# Shaping a minibinder against an Acinetobacter DUF2237 protein

An arginine on a short helix marks this site on the target, a DUF2237 domain-containing protein from Acinetobacter. The starting 67-residue minibinder reaches it from both a helix and a loop.

Target: MSIHPDPKINKSNVFHEPLASCCFDPITGYFRNGFCHTTPSDLGQHTACALMSAEFLNFSQKIGNDLITPVPEIGFNGLQPGDYWCICVTRWVEAYEAGVAPQLKLSACHYSMLSYVPMDILLDYAV

Starting binder: RSLYSKRAYEYAKQAVKEFRRDFKKAKSEAEKEAAKARLREVLEELQQKGLYLDAFDQAIQQLLEKA

Predicted complex (target, then binder):
């Protein structure tokens, strides 16, 4: 059985309100449009608008999801504490299980995060 | 798992470098499409294995669409 999502739900946040922008500088999102939008082809589910911390950035680099080192070939300048980035929901869960999850701009987190993380946990990380 | 993610990161980085070189050198649409297909194959392989790279996944998708 497949359910065709309401177009508004595809652009809704975890509060079921219109999805807010995550960040335009650095510009982020699976479509590089500043929003943590997703589609079925986004297998990583880049739905978590995360506020970068030094702790998370160092952890992410240590485990092989390096977000610090610039990659000029793709226009990625590296992230610093205080930057926002749309990250894969399972990478957020990985950090949460390790005790180093970054805070979240929940208004910019896609509602599909709720399939992975209950709202009461998300609220503990709200900025 | 972290060992595989570190290897995946370097694999993706190398694949992008090879794509940039091959696409710049391409003299036909067929050669351009072959370069894109090789990069797409690397991205799909990593994603199917659950090796998500938050710096690369978003950028490679956009790079392939614009190229």
């Amino acid at each position: 059985m497949s359910i065709h999502p309401d177009p508004k739900i595809n652009k809704s946040n975890v509060f079921h309100e219109p999805l807010a922008s995550c960040c335009f500088d650095p510009i982020t999102g699976y479509f590089r449009n500043g929003f943590c939008h997703t589609t079925p082809s986004d297998l990583g589910q880049h739905t978590a608008c995360a506020l970068m911390s030094a702790e998370f950035l160092n952890f992410s680099q240590k485990i092989g999801n390096d977000l610090i080192t610039p990659v000029p070939e793709i226009g990625f300048n590296g992230l610093q504490p205080g930057d926002y980035w749309c990250i894969c929901v399972t990478r957020w869960v990985e950090a949460y299980e390790a005790g180093v999850a970054p805070q979240l701009k929940l208004s910019a987190c896609h509602y599909s995060m709720l399939s992975y993380v209950p709202m009461d946990i998300l609220l503990d990380y709200a900025v | 798992r972290s060992l595989y993610s570190k290897r995946a990161y370097e694999y993706a980085k190398q694949a992008v470098k090879e794509f940039r070189r091959d696409f710049k050198k391409a003299k036909s649409e067929a050669e351009k499409e072959a370069a894109k297909a090789r990069l797409r194959e690397v991205l799909e392989e990593l994603q199917q294995k659950g090796l998500y790279l938050d710096a690369f996944d978003q950028a490679i998708q956009q790079l392939l669409e614009k190229a």

Every structure and binding effect here is a computational prediction, with no experimental measurement behind it. The arginine is target R91. Each design mutates the baseline, the best binder so far.

## The binder's loop and neighboring helices

The binder is first altered by R to P at position 20, L to H at 53, D to K at 57 and Q to K at 58. Its predicted grip loosens greatly, and no reliable pose emerges. Binder Q58 normally hydrogen-bonds to the backbone of target G29 and C86. Lysine cannot reproduce its amide, but proline could also disturb helix 1, so the cause is unresolved.

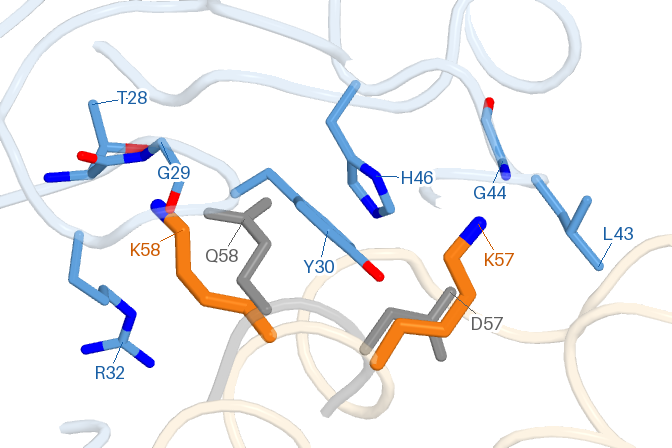
Q to K at 58 and D to K at 57, overlaid on the earlier pose near target G29, Y30 and H46, with old side chains gray, new ones orange and target residues blue. In every panel, a dashed line is a polar contact in that particular model; a bond that most other predictions lack is treated as absent in the text.

With K to P at position 6, V to I at 16, R to K at 20 and D to L at 54, predicted affinity sinks far below the baseline. The model cannot place this binder confidently. Binder D54 hydrogen-bonds to target N65 and the backbone of C88, and leucine has no polar side-chain atoms to substitute. The helical proline is another suspect.

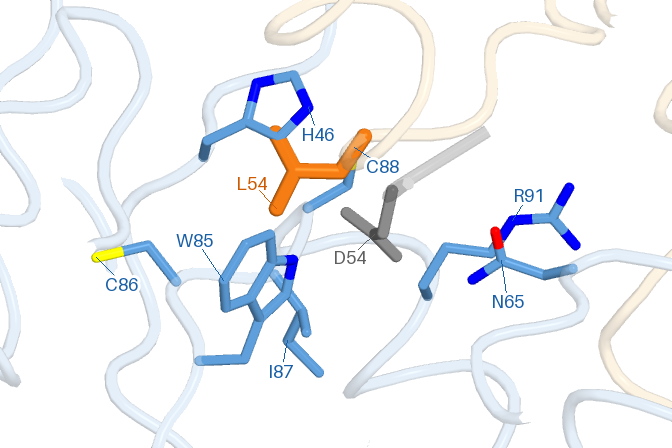
D to L at 54, overlaid on the earlier pose near target N65 and C88.

L to R at position 51 versus the baseline: predicted weaker. Both side chains only graze target R91, yet binder S2, S5 and K6 lose contacts with target I63, R91 and K62, respectively. A positive charge near R91 may unsettle helix 1.

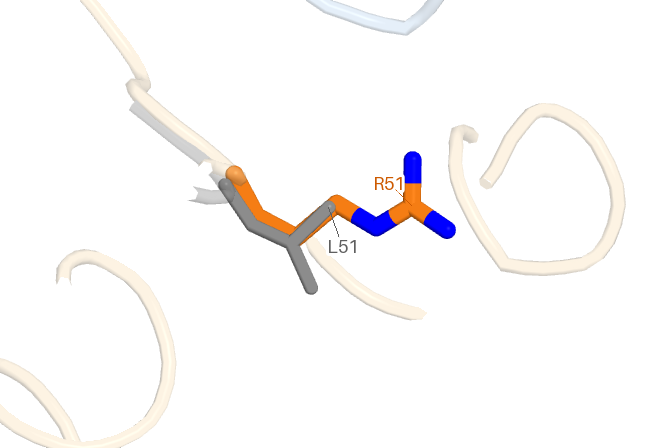
L to R at 51, with no target residue near enough to draw.

The next design carries L to A at position 53, D to E at 54, D to N at 57 and Q to H at 61. Its modelled hold is much looser, with no trustworthy pose. Glutamate keeps the charge of binder D54, but may be too long for its place among target N65, L67, I87 and C88.

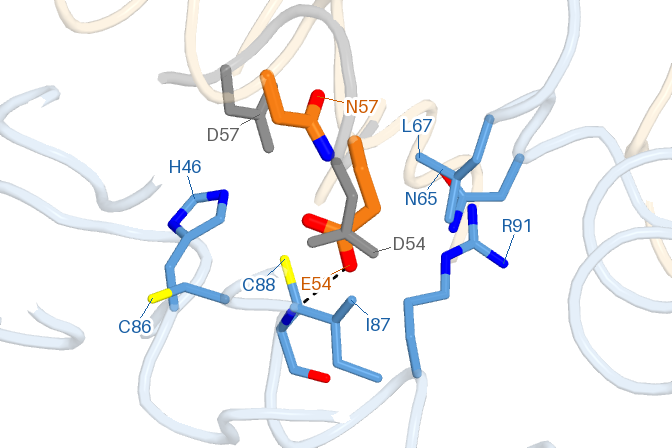
D to E at 54 and D to N at 57, near target H46, N65 and C88.

Combining Y to R at position 9, L to R at 51, Y to L at 52 and D to E at 54 probably drops affinity far below the baseline. Placement is again uncertain. Besides repeating two earlier mutations, this design removes the binder's aromatic rings from target D66 and from L43, G44 and C88.

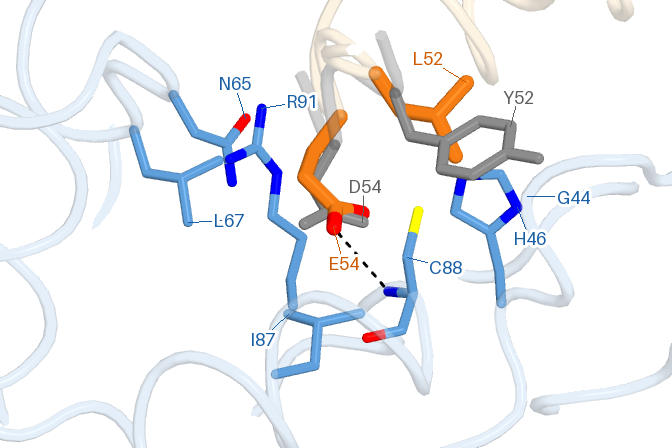
D to E at 54 and Y to L at 52, near target G44, N65 and C88.

## From target Y30 to R91

Q to P at position 61 versus the baseline: predicted stronger. Both residues lie against target Y30, so the contact partners do not explain the gain. Proline rings often stack well on aromatic rings, which may help here. This design becomes the baseline.

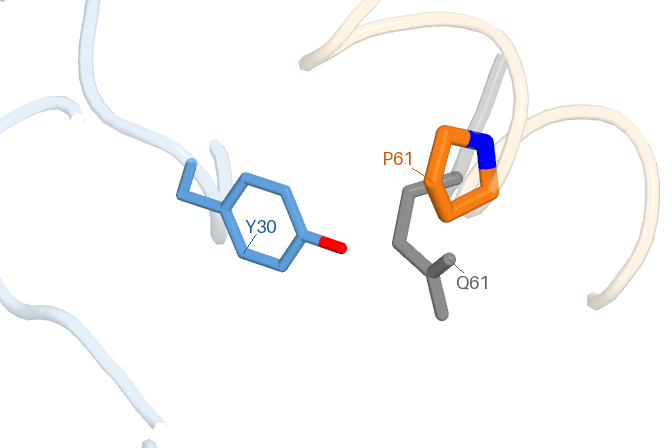
Q to P at 61, beside target Y30.

The binder is then altered by K to R at position 6 and Y to R at 52, and its predicted grip loosens. Binder R6 drops the hydrogen bond to the backbone of target K62. Binder R52 keeps the backbone bond to target R91 but leaves L43 and G44, and binder S5 loses its R91 bond. As with position 51, added positive charge near R91 may be unwelcome.

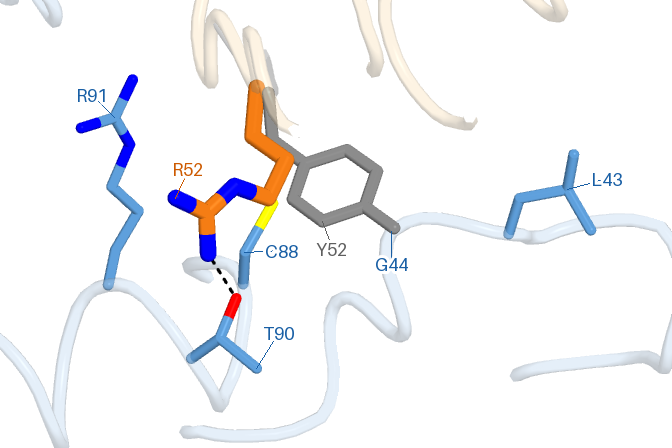
Y to R at 52, near target L43, G44, C88 and R91.

With R to L at position 40 and Y to H at 52, affinity probably stays level, and the baseline stands. Position 40 makes no steady target contact. Histidine preserves the packing on target L43, G44 and C88 without tyrosine's hydrogen bond to L43, suggesting that the ring matters more than the hydroxyl. Elsewhere, bonds to target R32 and H46 form while binder Q58 leaves G29 and Y30.

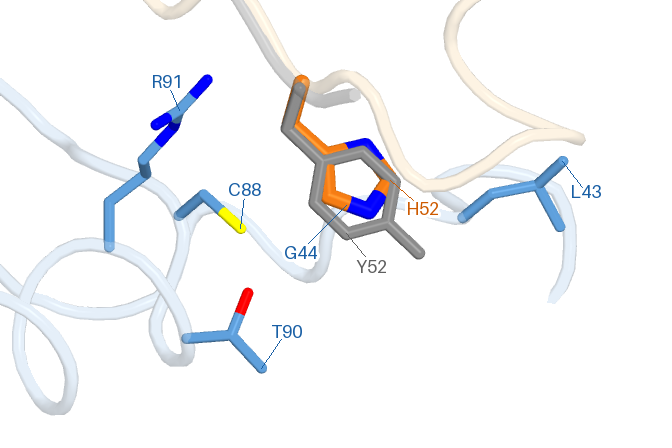
Y to H at 52, near target L43, G44, C88 and R91.

S to N at position 5 versus the baseline: predicted about equivalent. Asparagine keeps the contacts with target G64 and R91 and adds a hydrogen bond to the backbone of I63. New contacts also form with target M1 and I3, but bring no clear benefit, and the mutation is not kept.

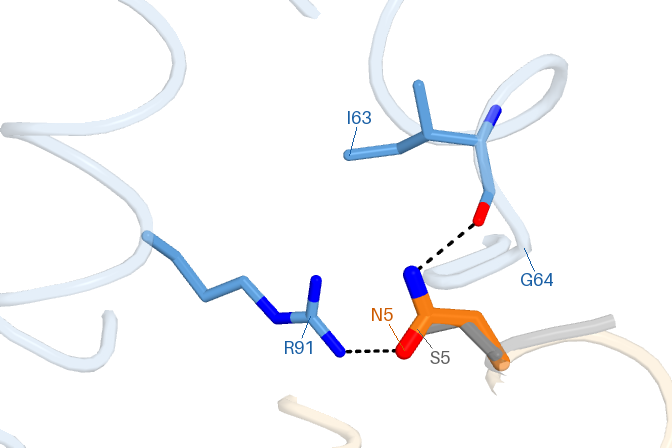
S to N at 5, near target I63, G64 and R91.

## Target V71, I74 and the stretch around G64

Changing F to L at position 56 is expected to loosen the binder's grip. Leucine still meets target V71 and I74, and binder K13 now touches V71. The broader phenylalanine ring presumably covers this hydrophobic patch better.

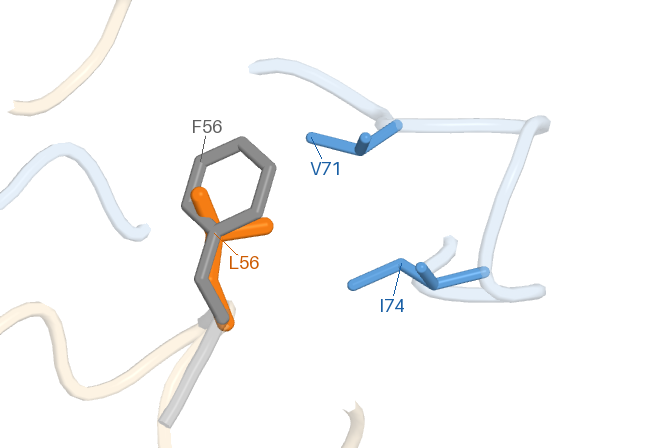
F to L at 56, against target V71 and I74.

With R to Y at position 1 and L to R at 53, predicted affinity falls far below the baseline, without a dependable pose. Position 1 has no steady target contact, so suspicion falls on 53. That leucine only brushes target G64, N65 and R91, but may support the binder's loop.

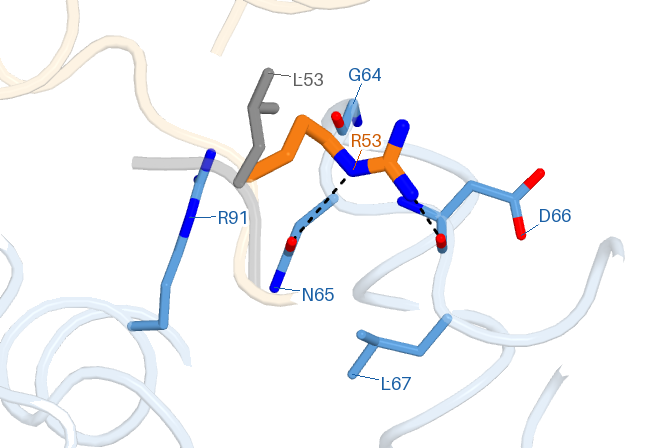
L to R at 53, near target G64, N65 and R91.

R to K at position 1, L to H at 53, D to N at 57 and L to F at 63 versus the baseline: predicted far weaker. No convincing complex forms. The light contacts of binder L53 and L63 explain little, though replacing L53 is a recurring feature of designs that lose their pose.

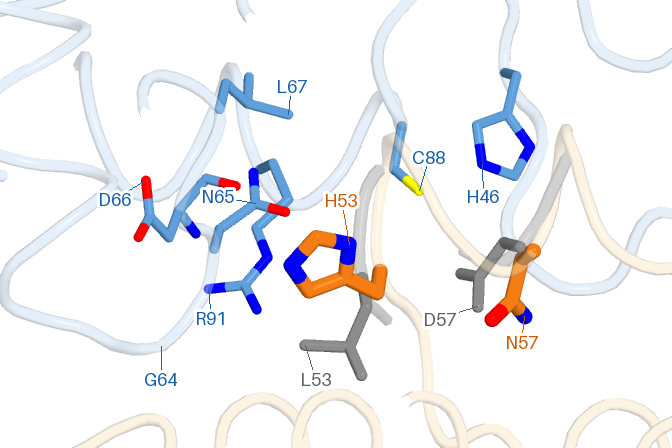
L to H at 53 and D to N at 57, near target H46, N65 and R91.

The binder is altered by S to L at position 5. Its modelled grip stays about as it was, so the baseline remains. Leucine gives up the hydrogen bond to target R91 and instead rests on I63, G64, N65 and R91. Packing seems to compensate for the lost bond.

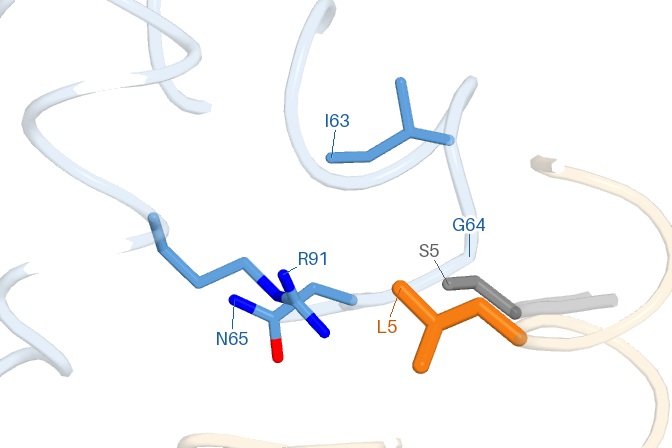
S to L at 5, against target I63, G64, N65 and R91.

With R to G at position 1, K to R at 17, F to Y at 56 and D to E at 57, affinity probably sinks far below the baseline. The pose is unresolved. Tyrosine could bring a hydroxyl against hydrophobic target V71 and I74, and glutamate could crowd H46, but neither is tested alone.

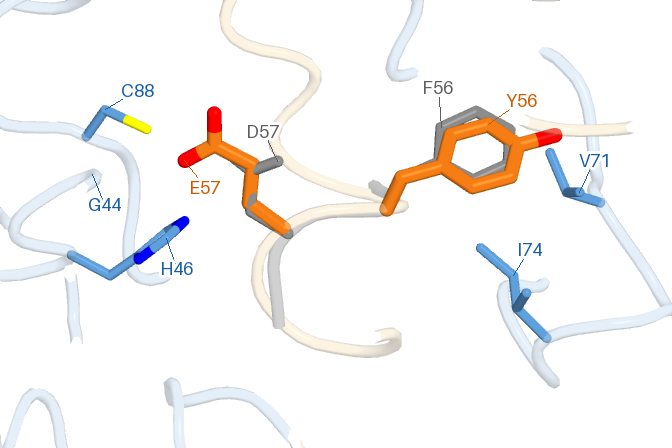
D to E at 57 and F to Y at 56, near target H46, V71 and I74.

## Around target R32, H46 and C88

Y to R at position 4, S to N at 5, V to A at 16 and Q to W at 62 versus the baseline: predicted stronger. Binder R4 has no steady target contact, N5 again bonds to target I63, and A16 largely withdraws from target E73 and I74. Binder W62 keeps the contact with target R32 and adds I3. Tryptophan suits packing against arginine, though the credit cannot be assigned to one mutation. All four enter the baseline.

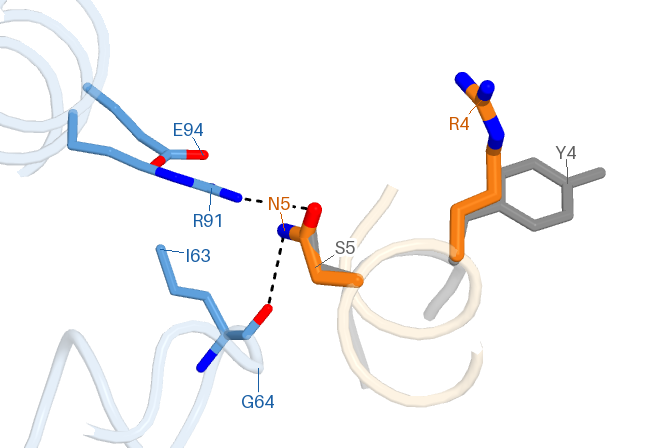
S to N at 5 and Y to R at 4, near target I63, G64, R91 and E94.

The binder is altered by R to Y at position 20 and by Y, D and F to L at 52, 54 and 56, respectively. Its predicted grip loosens greatly, leaving no credible pose. The design removes two packing rings, the carboxylate near target N65 and the arginine that bonds to the backbone of target E73. Extra leucines appear to be no substitute for these specific fits.

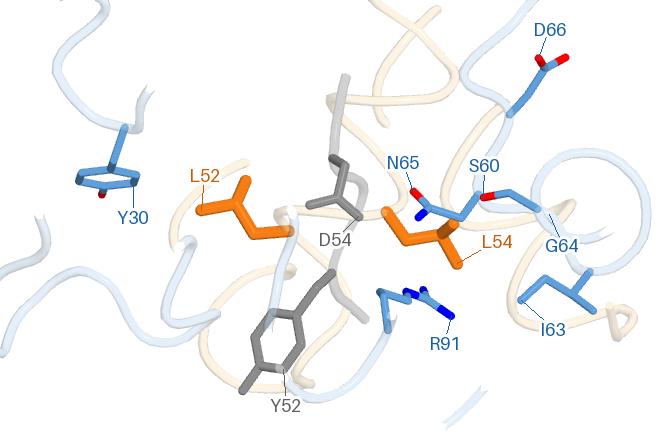
D to L at 54 and Y to L at 52, overlaid on the earlier pose, with target G64, N65 and R91.

With K to Y at position 6, L to Y at 53, A to M at 59 and E to I at 65, computed affinity lies far below the baseline. The binder finds no assured placement. Methionine may be too large where binder A59 meets target I74, but L53 and the lysine that bonds to target K62 are also gone.

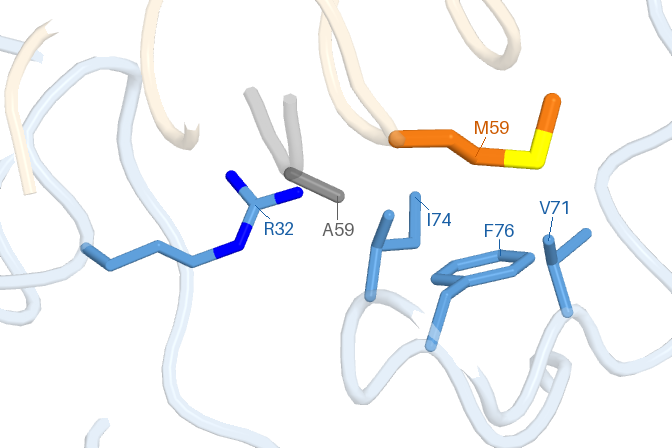
A to M at 59, near target R32, V71, I74 and F76.

Y to H at position 52 and D to G at 57 versus the baseline: predicted stronger, and both are kept. Binder H52 leaves target L43 but holds G44, C88 and R91, while G57 gives up the hydrogen bond to target H46. Binder Q58 trades contacts with target T28 and W85 for a bond to R32, W62 reaches target F31, and D54 loses its backbone bond to W85. Histidine was neutral in an earlier pairing, so glycine may help by letting helix 3 settle differently, though it is never tested alone.

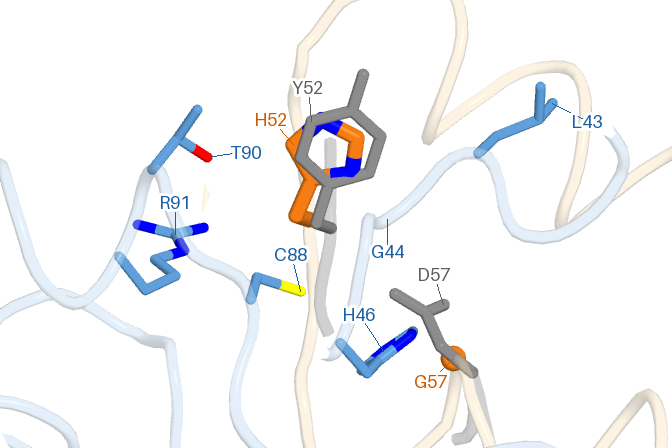
Y to H at 52 and D to G at 57, near target G44, H46, C88 and R91.

## The whole interface

This last design is the best overall, predicted to bind far better than the start, with a confidently modelled interface. It carries R4, N5, A16, H52, G57, P61 and W62.

Final binder: RSLRNKRAYEYAKQAAKEFRRDFKKAKSEAEKEAAKARLREVLEELQQKGLHLDAFGQAIPWLLEKA

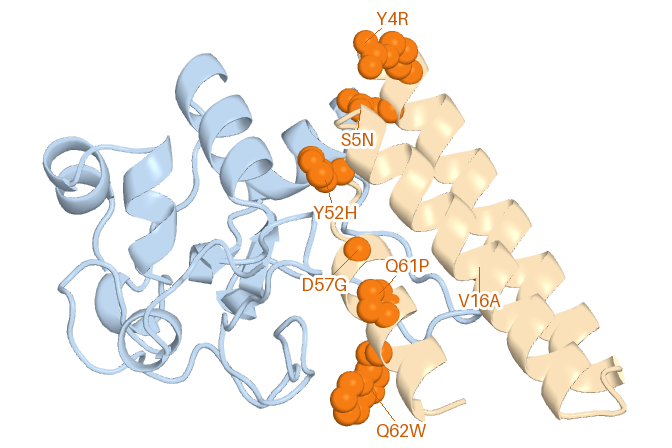
The final complex, with the target pale blue, the binder pale orange and side chains that differ from the start as orange spheres.

The predictions favor a binder centered on its loop: an aromatic ring at 52 over target G44 and C88, leucine at 53, and aspartate at 54 bonding to target N65 and C88. Every design replacing L53 or D54 loses its pose, though always alongside other mutations.

In helix 3, they favor phenylalanine at 56 on target V71 and I74, glutamine at 58 for target backbone bonds, and proline at 61 against target Y30. Glycine at 57, alanine at 59 and tryptophan at 62 fit too, on less direct evidence. In helix 1, position 5 accepts small polar residues or leucine, while K6 and R20 supply bonds to the target's backbone.

The predictions argue against arginine at 51 or 52 near target R91 and against leucine at 56. More tentatively, they discourage longer side chains at 57 and proline within helix 1.